User: The target is ribosome-binding factor A from the Patescibacteria group. Where does this 91-residue minibinder sit on it?

Target: MTLRQDKVKENIRNIIAQFLRSESNRLSLITVTRVDVSSDLKKATIFVSVLPESGEESALNFLKRRRKDARDYLRKKLSMRSIPFIDFEIDYGEKNRQRIDELSQES

Starting binder: SKEEDEEIKMSIISFPLRVAKKHLLKIVERAETKKQRKQAIKMLRKAHKKMQRTVRKKAKKYGLSKFSERYVLNVVADIFNQLIEMVRAKQ

Co-folded model of the target and the binder:
Amino acid sequence: MTLRQDKVKENIRNIIAQFLRSESNRLSLITVTRVDVSSDLKKATIFVSVLPESGEESALNFLKRRRKDARDYLRKKLSMRSIPFIDFEIDYGEKNRQRIDELSQES
Amino acid sequence: SKEEDEEIKMSIISFPLRVAKKHLLKIVERAETKKQRKQAIKMLRKAHKKMQRTVRKKAKKYGLSKFSERYVLNVVADIFNQLIEMVRAKQ
Repeated sequence: MTLRQDKVKENIRNIIAQFLRSESNRLSLITVTRVDVSSDLKKATIFVSVLPESGEESALNFLKRRRKDARDYLRKKLSMRSIPFIDFEIDYGEKNRQRIDELSQES
Repeated sequence: SKEEDEEIKMSIISFPLRVAKKHLLKIVERAETKKQRKQAIKMLRKAHKKMQRTVRKKAKKYGLSKFSERYVLNVVADIFNQLIEMVRAKQ
């Protein structure tokens, strides 16, 4: 179960990153940092990091409008019998770690 | 647990990447002229190779699984590909 779930997460991350690259407006760096998949494989949450931070809300709104397109893309690439519904969230854990790193590095 | 240890290893290896993202974005922001954009892409490709070596070296050092190592390398590649495309889009 854990190995299968890790492989599913890896595949979803790579496919969704490919989708996002094809849809990029080239104005923000959008990184898929983490993927959580429900135990029943019915829902996948794609966590993203957006830089610059000023583009974060716009990027998230764009991604949420494209959830069905992202799922359709995943369906084309993934050979699973059931394709999870996709949602996007900001990776707040990564943001908090990044803030701490910035404080450590500023002179 | 085994899953917890793997997450710790991935966090250690991913830490320099998170720190580097803002620095790398400044390289993109500074590249305005054609000559500067060409140089920025060269710098980004060099940084990508260096980051790949660092990830592979740390993955071996900390015993990261091949799936987790590939996952981190793919995140790294995605970041650098996006940065290069952002430079190209500034035309």

Model: Binder helices 1 and 3 lie against the target's strands and neighbouring helices and loops. All structures and binding effects discussed here are computed, not measured.

User: Assuming the Y71N candidate were built, would it beat the starting design at binding?

Model: Probably not; they're predicted to be even. On helix 3, tyrosine rests against target E10 and R13, which the smaller asparagine only grazes. A new salt bridge from binder R18 to target D101 may compensate.

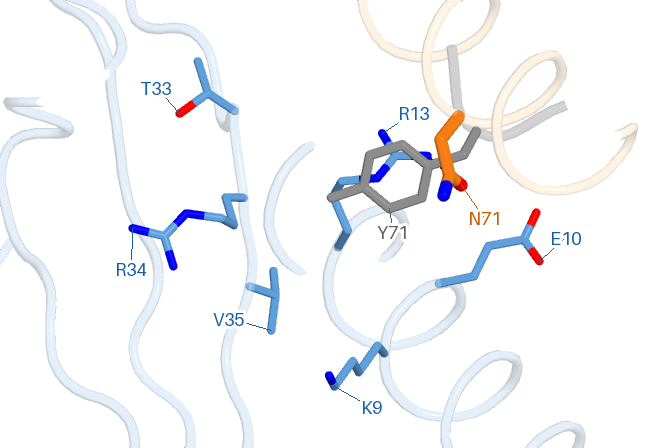
Y71N near target E10 and R13, with the old side chain gray, the new orange and target residues blue. These views use one predicted model apiece and draw its polar contacts as dashes; the text follows the consensus of the predictions, so the two can differ.

User: Is E85A something I'd regret ordering?

Model: Not really; predicted binding is unchanged. Alanine gives up helix 3's salt bridge to target R26, suggesting that this pairing is dispensable here.

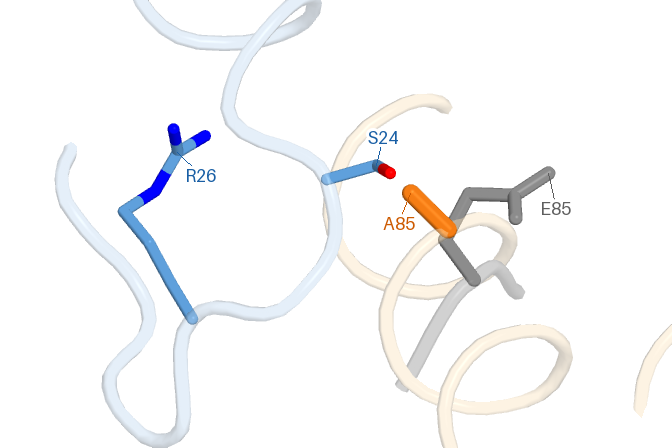
E85A with target S24 and R26.

User: Is binding worse or better with Q82Y?

Model: Neither, as modelled. This helix 3 glutamine touches target R21 and L29 and hydrogen-bonds to the I30 backbone. With tyrosine, the binder shifts and bonds to the target's L27 and L51 backbones instead, apparently an even trade.

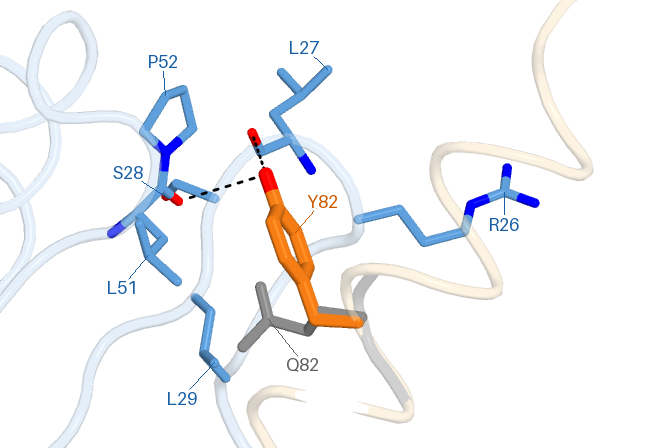
Q82Y near target L27, L29 and L51, with the old binder overlaid on the new pose.

User: Any binding penalty from V19K?

Model: None; it's a predicted bonus, and this becomes the current lead. On helix 1, valine has no lasting target contact, while lysine just brushes target Q98. Its charge may suit nearby target D101, but the contacts don't establish why it helps.

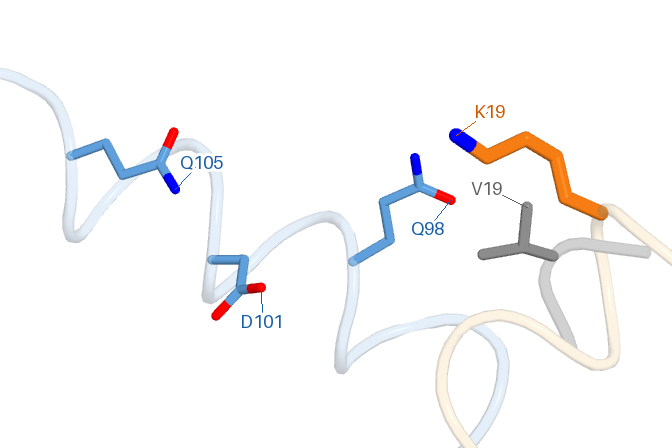
V19K with target Q98, D101 and Q105.

User: Does K21R make this binder stickier?

Model: No, it's predicted to be less sticky. Arginine keeps this helix 1 position's contacts with target S49, L51 and E94 but loses L29. Binder R18 also loses a salt bridge to target E53, so the bulkier tip may disturb its neighbours.

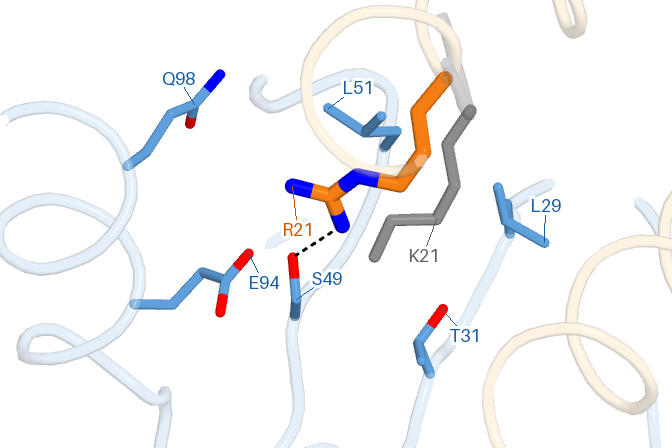
K21R with target L29, S49, L51 and E94.

User: Does F67Y bring about stronger binding than the current lead's?

Model: No; computed binding matches it. The helix 3 ring trades target D6 and E10 for K7, with no evident benefit from the added hydroxyl.

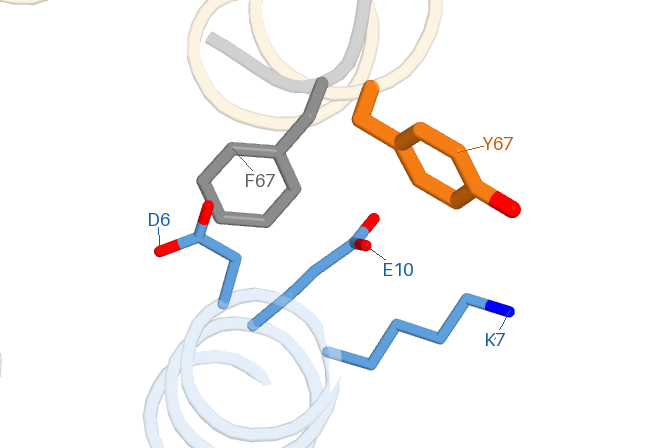
F67Y with target D6, K7 and E10.

User: If built, would I79L beat the current lead?

Model: Probably not; it's predicted to fall far short. Isoleucine on helix 3 sits against target T31, whereas the leucine candidate cannot be placed reliably. Both are hydrophobic, so the fit may depend on isoleucine's branching near the backbone.

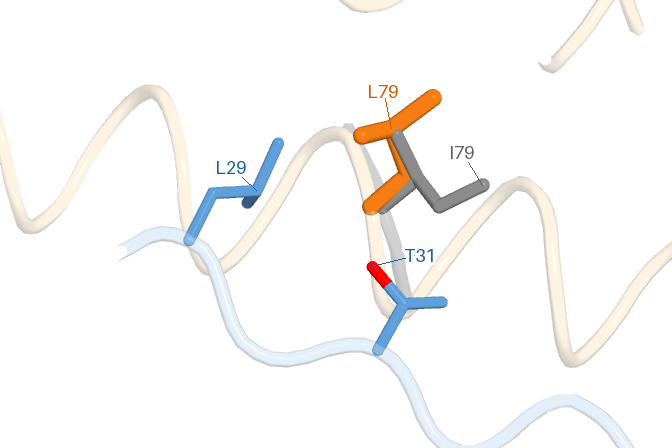
I79L with target L29 and T31.

User: Would I regret ordering E85D?

Model: No, it improves predicted binding and joins V19K in the current lead. Both acids form a salt bridge with target R21 and lie against R26. Shorter aspartate may hold the charge more favorably, though these matching contacts leave the gain unexplained.

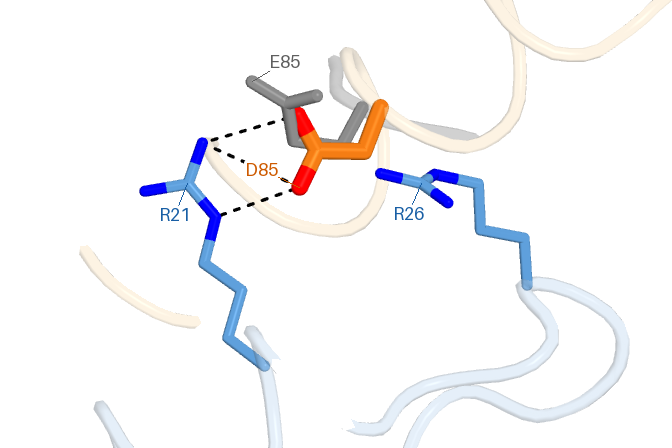
E85D with target R21 and R26.

User: Is binding worse or better with F67L?

Model: Neither, by prediction. Leucine keeps phenylalanine's contacts with target D6 and E10 and adds K7, suggesting that an aromatic ring is optional.

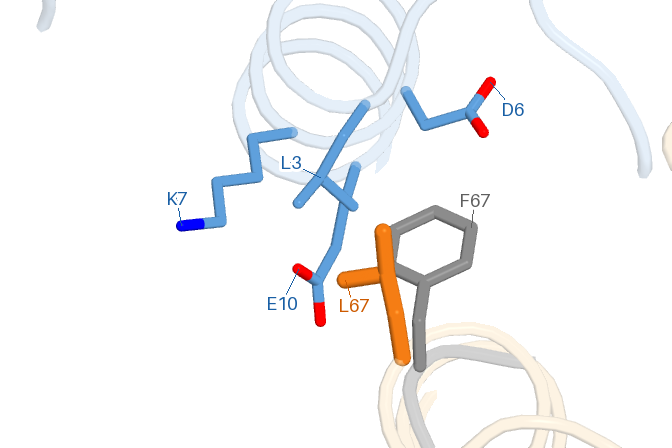
F67L with target D6, K7 and E10.

User: Any binding penalty from L25V?

Model: Yes, a large predicted one. Leucine on helix 1 spans target L29 and L51; shorter valine reaches only L51. Binder R18 also loses its bonds to target S49, E53 and E94. Poorer coverage of this hydrophobic patch may unsettle the helix.

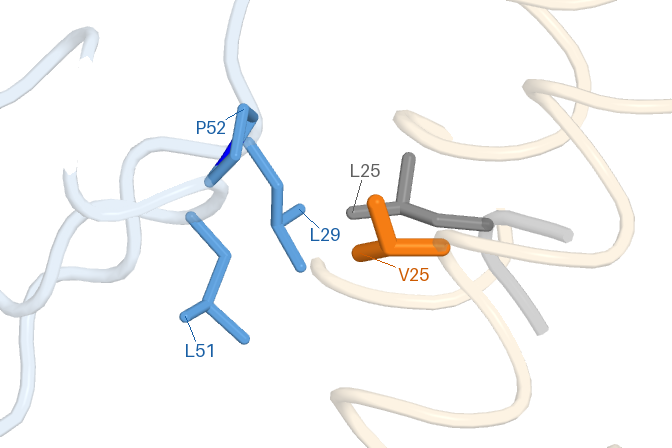
L25V with target L29, L51 and P52.

User: Does M10Q make the binder stickier?

Model: Yes, it's modelled as stickier, and the substitution is kept. Methionine on helix 1 has no consistent partner, but glutamine's amide hydrogen-bonds to the backbone of target T33. Binder I13 also settles against that threonine, plausibly helping anchor the helix to the strand.

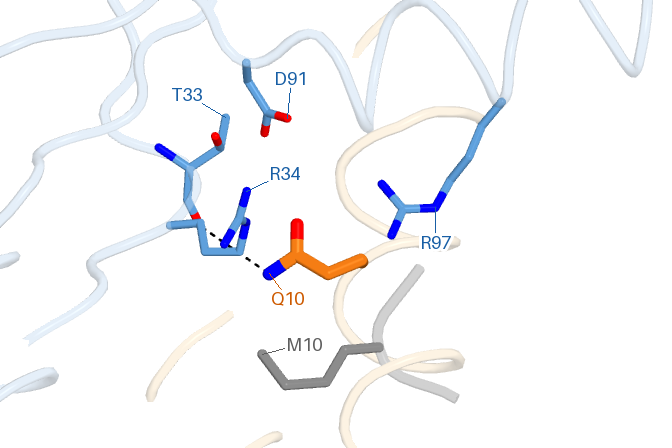
M10Q with target T33 and R34.

User: Does E32L bring about stronger binding?

Model: Yes, stronger binding is predicted, making this the current lead. Neither residue at this loop position steadily touches the target, so the effect is presumably indirect. Binder S14 and L17 gain contacts with target E94, while binder F15 and R18 lose others; the cause remains unclear.

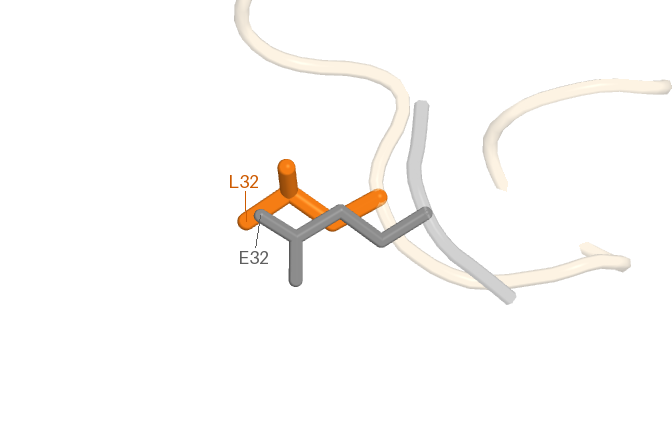
E32L, with no target residue close enough to draw.

User: Assuming K2E were built, would it bind better than the current lead?

Model: Probably not; they're expected to be even. The helix 1 lysine bonds to the target's M1 backbone and pairs with D6. Glutamate loses both, so these contacts near the chain ends seem to contribute little.

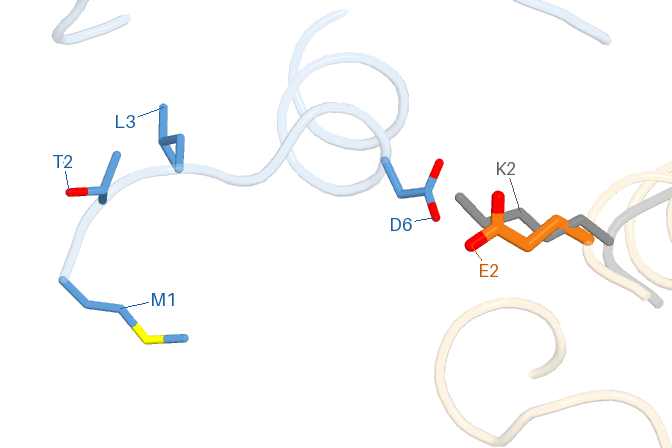
K2E with target M1 and D6.

User: Is F67H an order I'd regret?

Model: Not really; computed binding holds steady. Histidine loses target K7 but stays against D6 and E10, hydrogen-bonding to the latter. The position appears to accept polar side chains too.

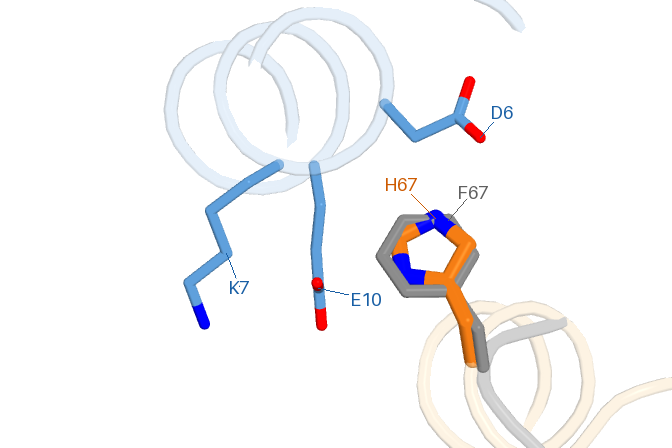
F67H with target D6, K7 and E10.

User: Is binding worse or better with L83K?

Model: Far worse, by prediction. This helix 3 leucine only skims target L29, yet with lysine no dependable binding arrangement emerges. Leucine may support the binder's own core, where burying a charge would be costly.

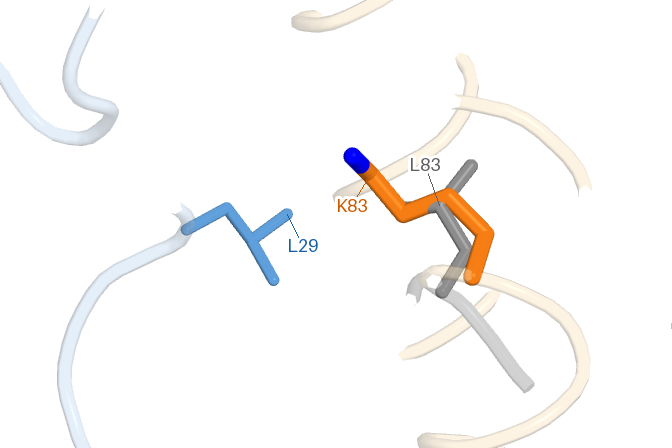
L83K with target L29.

User: Any binding penalty from N81R?

Model: None predicted, and no bonus either. Both side chains reach from helix 3 to target R21. Arginine brings like charges together, but its flexibility may soften the repulsion.

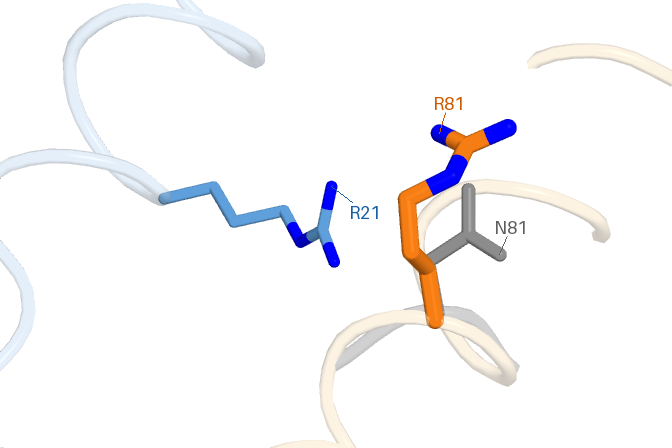
N81R with target R21.

User: Does K21G make the binder stickier?

Model: No, less sticky in the model. In the current lead, lysine lies against target L51 and forms a salt bridge with E102. Glycine loses the bridge and nearly all that packing, and may also loosen helix 1.

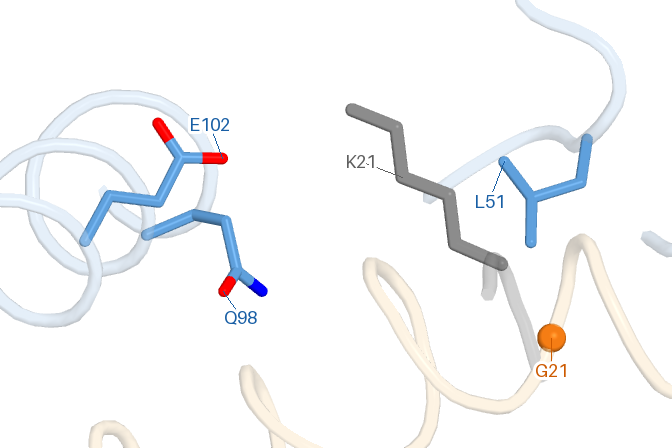
K21G with target L51, Q98 and E102.

User: Does R70K strengthen binding?

Model: No; predicted binding matches the current lead. Arginine on helix 3 forms a salt bridge with target E10, which lysine hardly reaches, so that bridge seems expendable.

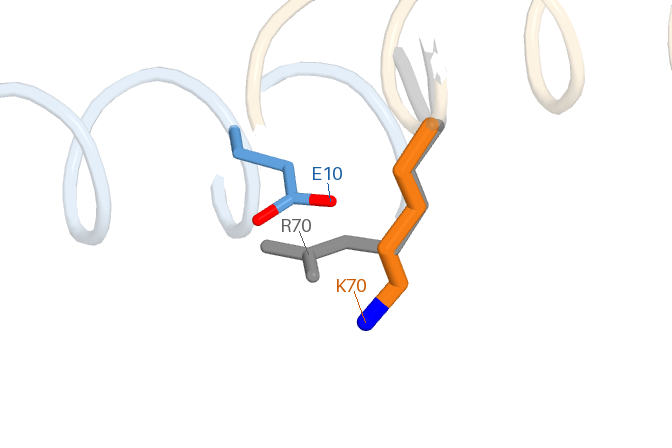
R70K with target E10.

User: Which candidate is best overall?

Model: The one carrying M10Q, V19K, E32L and E85D, which is predicted to bind far better than the start, with a confidently modelled interface.

Final binder: SKEEDEEIKQSIISFPLRKAKKHLLKIVERALTKKQRKQAIKMLRKAHKKMQRTVRKKAKKYGLSKFSERYVLNVVADIFNQLIDMVRAKQ

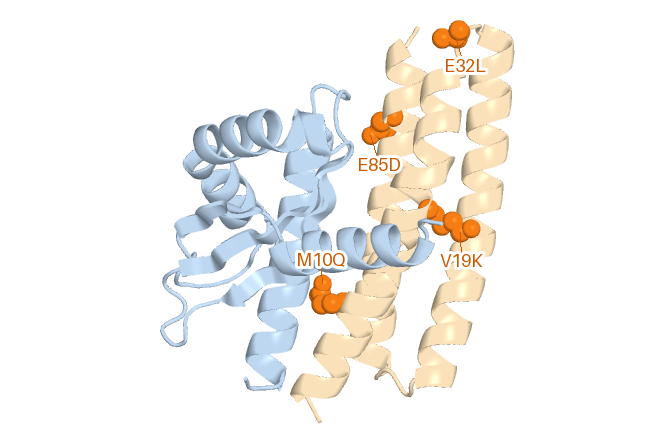
The final complex, with the target pale blue, the binder pale orange and the substituted side chains as orange spheres.

User: What does this target want from a binder?

Model: The predictions favor well-fitted hydrophobic side chains over target L29, T31 and L51, particularly binder L25 and I79, with lysine at 21 and leucine at 83 alongside. Around that patch, they favor glutamine at binder position 10 to bond with the target's T33 backbone, and aspartate at 85 facing target R21 and R26. Binder K19 and L32 also help, for less obvious reasons.

Binder positions 2, 67, 70, 71, 81 and 82 tolerate the substitutions tried, without predicted gain. The predictions argue against shortening binder L25 to valine, moving the branch of I79, putting lysine at 83, or replacing K21 with arginine or glycine. Near this hydrophobic patch, even conservative substitutions can be costly.